# Recognizing a loop-rich site on a cupin domain protein

Loops pose a mixed chemical problem: they expose backbone groups that need hydrogen-bond partners beside nonpolar side chains that are better shielded from water. The site considered here, on a cupin domain protein from Acetobacteraceae, consists mostly of loops and includes the end of the chain. The binder is an antibody Fv. All structures and binding outcomes are computed predictions, not laboratory measurements.

Target sequence: MTRIATACRYALAGVPLLMLAACAQPVAAPPQPKVTEVFRGHETALGQPLRFPTHDGTIVVSIYEIPPGARLPVHRHPQQRLAYVLAGQLRVSTPGGQSWNYKPGDVVMEMLDHWHSGETLGTETVRLLVIDQTEGNSPNVELHP

Starting design: VH: QVQLQESGPGLVKPSETLSLTCTVSGFSVDHSSFHWVRQAPGKGLEWLGVILEDGFTDYNTPFTSRLTISVDTSKNQFSLKLSSVTAADTAVYYCARIYNNGFAHWGQGTLVTVSS VL: EIVLTQSPDFQSVTPKEKVTITCRASQSVIKFLHWYQQKPDQSPKLLIKHANKLVSGIPSRFSGSGSGTDFTLTINSLEAEDAATYYCQQTMSMPLTFGQGTKLEIK

Here is the predicted structure of the unmutated complex.
Amino acid sequence: MTRIATACRYALAGVPLLMLAACAQPVAAPPQPKVTEVFRGHETALGQPLRFPTHDGTIVVSIYEIPPGARLPVHRHPQQRLAYVLAGQLRVSTPGGQSWNYKPGDVVMEMLDHWHSGETLGTETVRLLVIDQTEGNSPNVELHP
Amino acid sequence: QVQLQESGPGLVKPSETLSLTCTVSGFSVDHSSFHWVRQAPGKGLEWLGVILEDGFTDYNTPFTSRLTISVDTSKNQFSLKLSSVTAADTAVYYCARIYNNGFAHWGQGTLVTVSS
Amino acid sequence: EIVLTQSPDFQSVTPKEKVTITCRASQSVIKFLHWYQQKPDQSPKLLIKHANKLVSGIPSRFSGSGSGTDFTLTINSLEAEDAATYYCQQTMSMPLTFGQGTKLEIK
């Protein structure tokens, strides 16, 4: 404590008790965990009730990287998928013309059984942490037939 | 039984428009999506584009300015038009349908030759 | 776009041998990779979907493996009727793309 220790040395040489108290250092607060709630909900992006596995539950975690100009085919998820946007700007859209834009830190609560696609907006690659909650060995992706 | 069948002229002159029709039987075109895939002689398969039941289309990048895919629900058909053709567009053209996550249904293919 | 590179381009094979064909994607397709067989003057025929799921009606000598960027089609105990060109194809990203093909011929 070089700056404060210097001040305290001069305070001991006949300075009033108040000067000694002014040399006291506040103790740095110990590090603490920080918790930020990122998402709370019970509906998909379309307002459907969430669907959790009832049997043979399996969790699959994947990293999706969708470069600028790339787009996903039209598909649907029979079982609940959610994603966390790690980077980039994602647009999810339906053939009927609805769309949702997501940015880093957003949670994508994917729609169930509804046709949709995804594409990267702007010049930064989209990175997603994708979590599938499946039953059995379902691939949880159906391409539009 | 699902069947797809391509039809159209086998010879097209350069700079003109290649036009093909895929006739669908065994289900209605307004309940599925349909793809066009081509194969130049001695070459591999090239995906051209797709049309969904509501008319939404998605085209492979080199074809976005020349390709039109459309659907005629009254005839249970979908169609391909490729404008400003050159010899490089000579190929066997397939219509195809995804079923259970793969191209399980294909037409027999039709050869289109671009020649003067 | 995702480029799929197959190896080898061509292979002359003897019946009853084990044959492997590889497909490498320029970026991950997870398991959204499919295999097709095409005999001369015929339409492609779906063999394997989602990397390793054998299509109903396809002989069990065909199998697939892999995920991410590296995939393999295997023919155990090759039969003469397996002489064909084989393609991998991905459905991870638009545009949908095919590998350049691997031609198998009987020696």

Numbering is sequential along each chain, and binder residues are labelled heavy or light. At the start, the heavy chain meets the target's tail, Leu143 to Pro145, and forms a salt bridge with target Arg71. The light chain lies against target Tyr64, Arg71, Pro73, Pro139, Val141 and Leu143. Each variant is made from, and compared with, the best design so far, called the incumbent.

## Light S93I

What light S93I does to predicted binding is strengthen it. In CDR-L3, light Ser93 only grazes target Ala70, Arg71 and Pro73. Isoleucine extends this faint contact to target Glu65, Pro67 and Leu72, while heavy Asn101 gains a hydrogen bond to the backbone of target Val141. Broader nonpolar coverage may explain the gain. The mutation is carried forward.

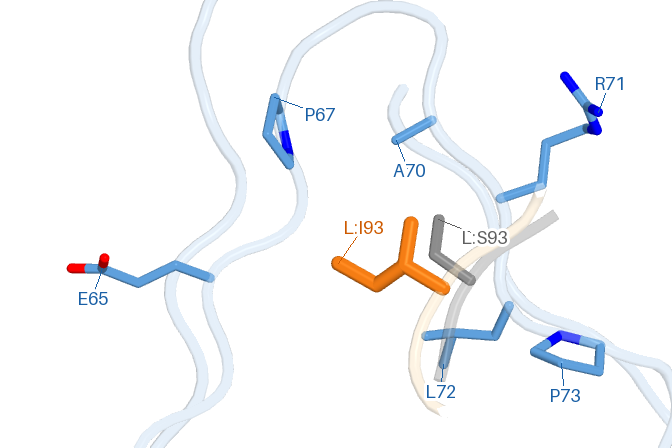
Light S93I, with the old side chain gray, the new one orange, and target Glu65, Pro67, Ala70, Arg71, Leu72 and Pro73 blue. The close-ups each come from a single predicted structure, whose polar contacts are dashed; the discussion ignores those that don't recur across predictions.

## Heavy S33I

For heavy S33I, the computed verdict is stabilizing for binding. In CDR-H1, heavy Ser33 hydrogen-bonds to the backbone of target His144 and Pro145. Isoleucine lacks the hydroxyl but rests against His144 and keeps the main-chain hydrogen bond with Pro145. Nonpolar packing apparently makes up for the lost polar contacts. This variant becomes the incumbent.

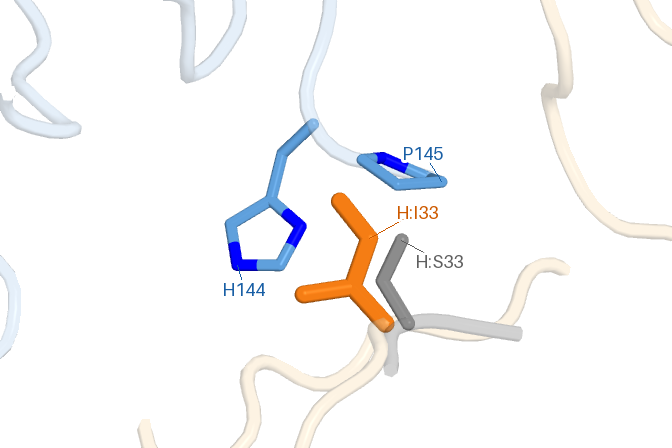
Heavy S33I beside target His144 and Pro145.

## Heavy I33R and heavy Y59R

For the variant with heavy I33R and Y59R, predicted binding strength shrinks sharply. In the incumbent, heavy Ile33 lies against target His144, and heavy Tyr59 skims target Arg71. The variant has no reliable bound arrangement. Crowding at the tail or repulsion near Arg71 is plausible, but neither mutation can be singled out, and both are dropped.

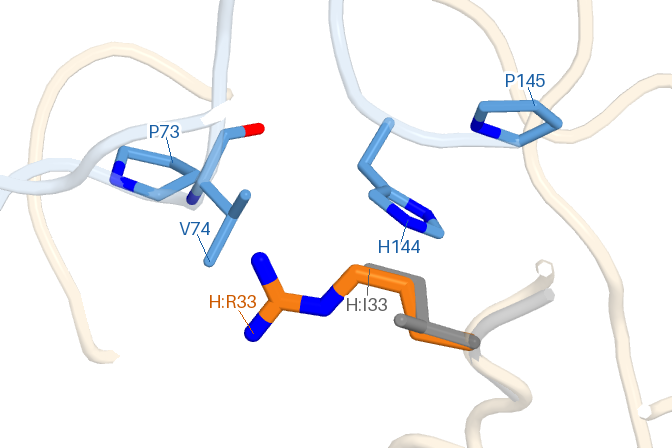
Heavy I33R with target Pro73, Val74, His144 and Pro145.

## Heavy R97E

Within the binder, heavy R97E greatly decreases modelled affinity. Heavy Arg97, in CDR-H3, contacts target Pro145, whereas the glutamate cannot be placed with confidence. Reversing the charge may be unfavorable so near the target's carboxyl terminus, or it may disturb the antibody loop itself. The incumbent stands.

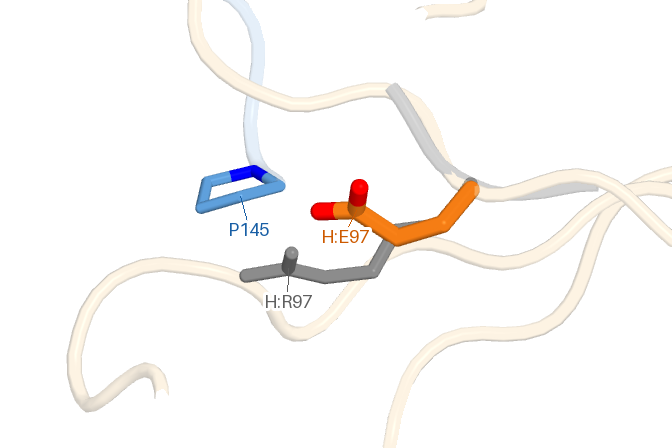
Heavy R97E, laid onto the earlier design's pose, with target Pro145.

## Heavy H31R and heavy D58K

Taken together, heavy H31R and D58K are a large loss for predicted binding. Heavy His31 hardly reaches target His144, but heavy Asp58 packs against target Arg71 and forms a salt bridge with it. Lysine would set one positive charge against another, a likely liability. However, the variant's pose is uncertain and the mutations are not tested separately. Neither is kept.

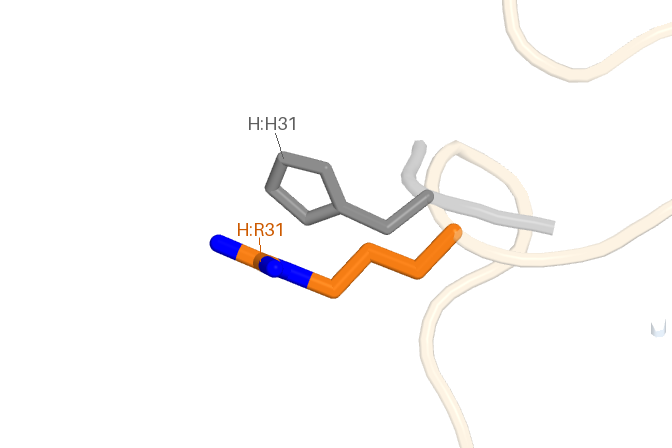
Heavy H31R, laid onto the earlier design's pose, with no target residue close enough to be drawn.

## Heavy I98H

The predicted effect of heavy I98H is to weaken binding severely. Heavy Ile98, in CDR-H3, meets target Leu143, pairing two aliphatic side chains. With histidine, no dependable pose emerges. A flat, polar ring is probably a poor match for the leucine surface, and the isoleucine stays.

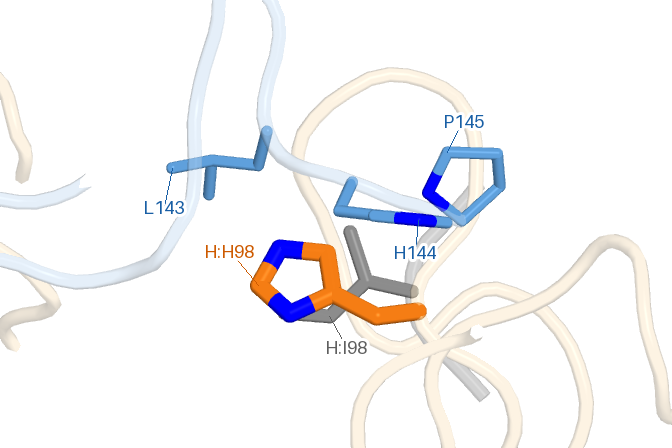
Heavy I98H, laid onto the earlier design's pose, with target Leu143, His144 and Pro145.

## Heavy I33S and heavy D54E

The combination of heavy I33S and D54E is computed to stabilize binding. Restored heavy Ser33 regains its hydrogen bonds to the backbone of target His144 and Pro145. In CDR-H2, heavy Glu54 contacts target Gly96, where the shorter aspartate meets Pro95. Nearby, heavy Leu52 gains packing against target His144, heavy Phe56 reaches target Val74, and the heavy Tyr59 backbone bonds to target Arg71.

This variant differs from the earlier light S93I variant only by heavy D54E, so the longer acid is the likely source of the gain. Both mutations are carried forward.

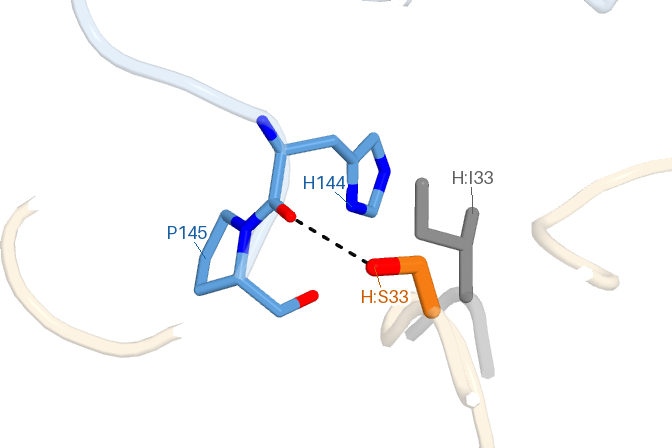
Heavy I33S beside target His144 and Pro145.

## Light F32L

With light F32L, the expected strength of binding falls. Light Phe32, in CDR-L1, covers target Val141, while leucine makes no lasting target contact. Hydrogen bonds from heavy Asn101 to the Val141 backbone and from heavy Tyr59 to target Arg71 also disappear. Nonpolar character alone seems insufficient without the ring's reach. The phenylalanine is retained.

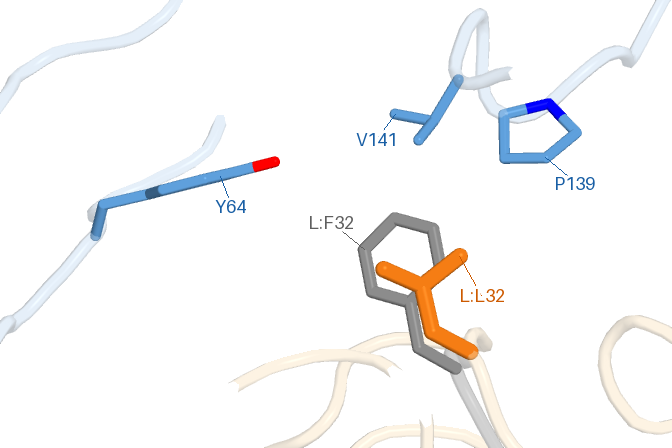
Light F32L with target Tyr64, Pro139 and Val141.

## Heavy S33A and light I93S

Introducing heavy S33A with light I93S leaves modelled affinity about the same. Heavy Ala33 loses the hydroxyl's hydrogen bonds but keeps the packing against target His144 and the main-chain bond with Pro145. Light Ser93 replaces the isoleucine's glancing contacts with a hydrogen bond to the target Arg71 backbone.

Elsewhere, heavy Glu53 settles against target His144 and heavy Glu54 bonds to the target Gly96 backbone, while light Met94 loses its packing with target Leu72. Gains and losses may cancel. The incumbent is unchanged.

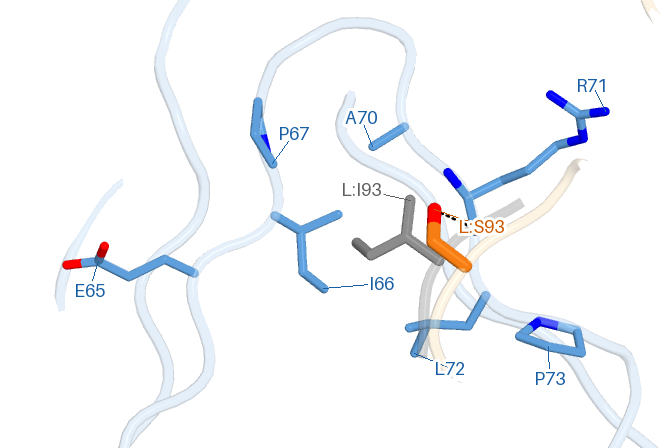
Light I93S with target Glu65 to Pro67 and Ala70 to Pro73.

## Heavy L52R

Heavy L52R amounts to a large loss for predicted binding. Heavy Leu52, in CDR-H2, nestles among target Val74, Pro95 and His144, and arginine retains only Val74. Heavy Ser32 gains a hydrogen bond to the target Pro145 backbone, but heavy Ser33, Phe56 and Tyr59 all lose interactions. A long, charged side chain probably cannot fit this largely nonpolar patch without displacing its neighbors. The leucine stays.

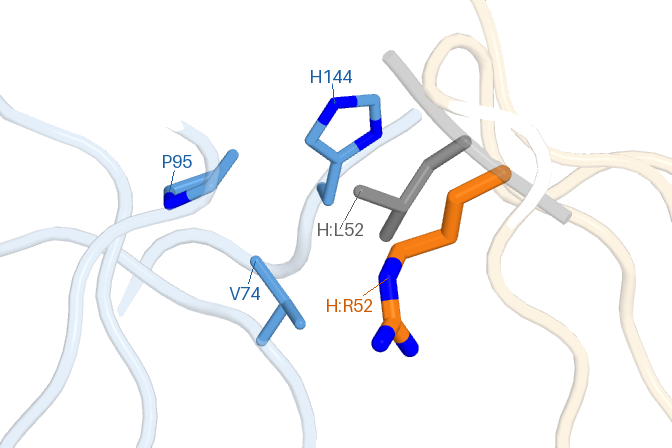
Heavy L52R among target Val74, Pro95 and His144.

## Heavy G55D and light M92F

What heavy G55D and light M92F do together is strengthen predicted binding. Heavy position 55 makes no persistent target contact as either glycine or aspartate. In CDR-L3, light Met92 meets target Tyr64, whereas phenylalanine spans both Tyr64 and Leu72. Light Gln27 also gains contact with target Pro67. The broader aromatic surface is an appealing explanation, although an indirect contribution from the aspartate cannot be excluded. Both mutations enter the incumbent.

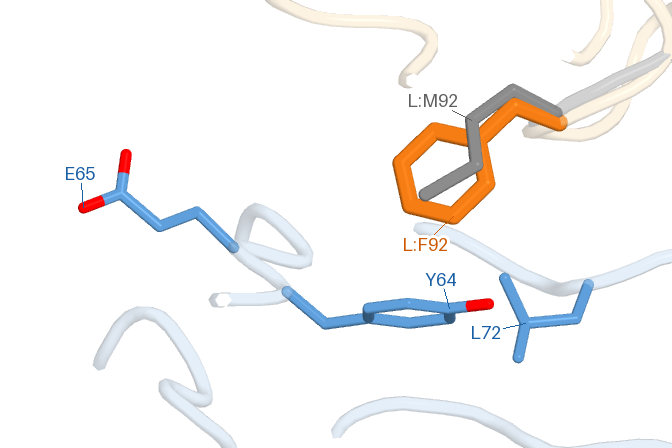
Light M92F with target Tyr64, Glu65 and Leu72.

## Heavy I98L and light P95N

For heavy I98L with light P95N, the computed verdict is strongly destabilizing for binding. Heavy Leu98 still meets target Leu143, and light Asn95 adds a hydrogen bond to target Arg71 where proline has no stable contact. Yet heavy Ser33 loses its packing against target His144, heavy Glu53 its hydrogen bond to that residue, and heavy Leu52 its contact with target Pro95. Altered branching or the loss of proline's rigidity could shift the interface. Neither mutation is kept.

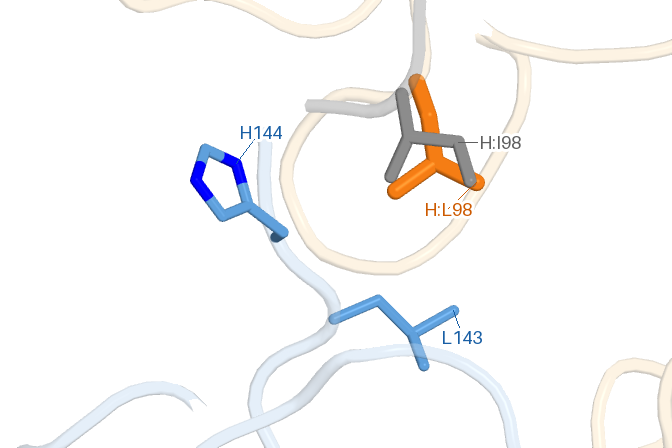
Heavy I98L beside target Leu143 and His144.

## Heavy S32M and heavy N101L

For the variant with heavy S32M and N101L, predicted binding strength persists at about the same level. Heavy Met32 rests on target Pro145, which serine only brushes. Heavy Leu101, in CDR-H3, trades the asparagine's hydrogen bonds to the backbone of target Val141 and Leu143 for packing against Pro139 and Val141.

Other contacts may compensate: heavy Asn100 forms a main-chain bond with target Leu143, heavy Ser33 gains a bond to target His144, and light Lys53 reaches target Pro139, although heavy Phe56 leaves target Val74. The incumbent stands.

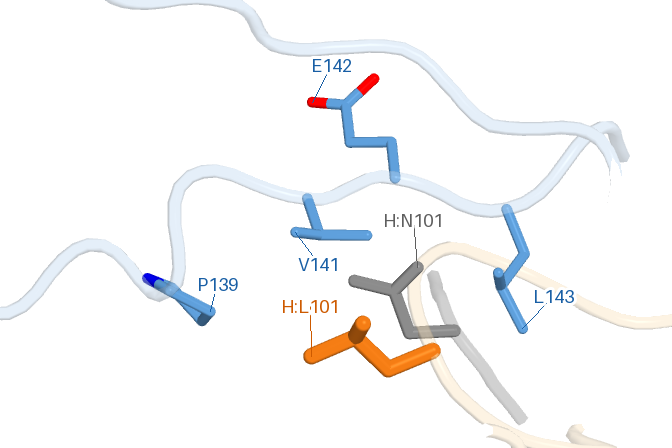
Heavy N101L with target Pro139, Val141, Glu142 and Leu143.

## Heavy I98Y

The heavy I98Y mutation greatly decreases expected affinity. Like isoleucine, tyrosine contacts target Leu143, but heavy Asn101 loses its hydrogen bonds to the backbone of target Val141 and Leu143. The bulky ring may wedge CDR-H3 away from the tail, preserving its own contact at a neighbor's expense. The mutation is dropped.

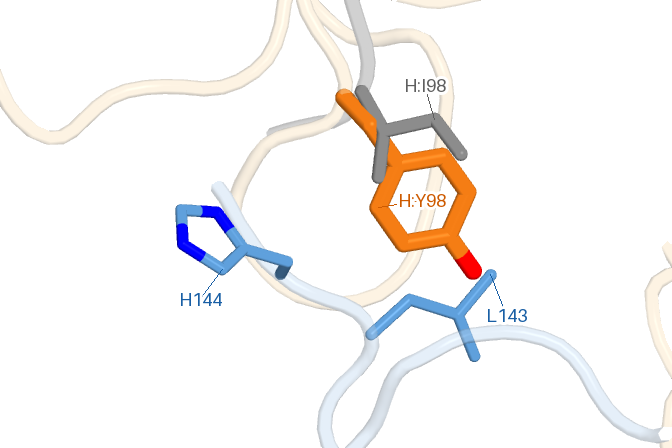
Heavy I98Y beside target Leu143 and His144.

## Heavy N101H

By prediction, heavy N101H is a large loss for binding. Histidine keeps the asparagine's hydrogen bond to the target Val141 backbone and adds packing against Pro139, but loses the bond to Leu143. That bond may be the important one, since the tolerated variant containing heavy Leu101 engages the Leu143 backbone through heavy Asn100 instead. The asparagine stays.

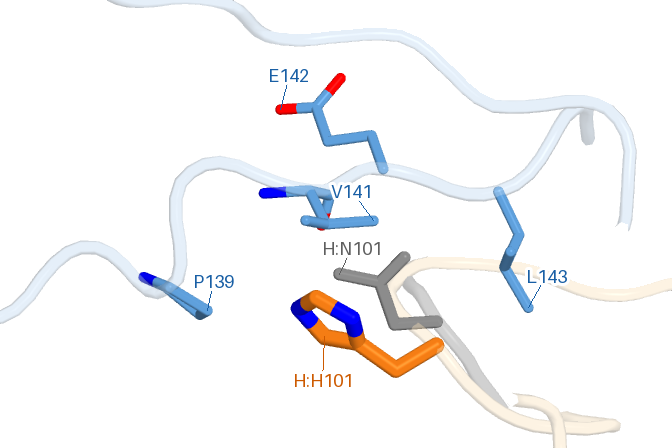
Heavy N101H with target Pro139, Val141, Glu142 and Leu143.

## The resulting design

The best design overall carries heavy D54E and G55D with light M92F and S93I, and has serine again at heavy position 33. Its predicted binding is far better than that of the start, and its interface is modelled with confidence.

Final design: VH: QVQLQESGPGLVKPSETLSLTCTVSGFSVDHSSFHWVRQAPGKGLEWLGVILEEDFTDYNTPFTSRLTISVDTSKNQFSLKLSSVTAADTAVYYCARIYNNGFAHWGQGTLVTVSS VL: EIVLTQSPDFQSVTPKEKVTITCRASQSVIKFLHWYQQKPDQSPKLLIKHANKLVSGIPSRFSGSGSGTDFTLTINSLEAEDAATYYCQQTFIMPLTFGQGTKLEIK

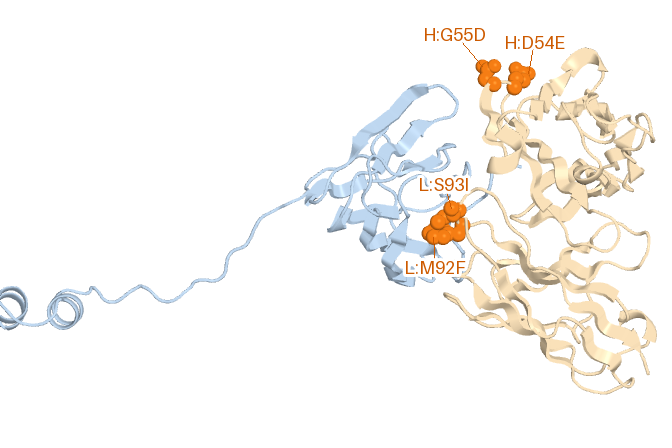
The whole final complex, with the target pale blue, the binder pale orange, and side chains that differ from the start as orange spheres.

## What this target wants from a binder

Along the target's tail, the predictions favor closely fitted nonpolar side chains beside partners for the exposed backbone. Aliphatic heavy Ile98 meets target Leu143, aromatic light Phe32 covers target Val141, and the amide of heavy Asn101 bonds to the backbone of both. Heavy position 33 accepts serine or isoleucine, each preserving the main-chain bond with target Pro145.

Beyond the tail, they favor heavy Leu52 against target Val74 and Pro95, glutamate at heavy position 54, and retention of heavy Asp58 opposite target Arg71. Nonpolar light Phe92 and Ile93 suit the surface around target Tyr64, Ala70 and Leu72. The evidence for heavy Asp58 and light Phe92 comes only from paired mutations.

The predictions disfavor arginine at heavy 52, charge reversal at heavy 97, histidine or tyrosine at heavy 98, histidine at heavy 101, and shrinking light Phe32 to leucine. Across this site, they tend to reward added packing when the target's tail keeps hydrogen-bond partners for its backbone.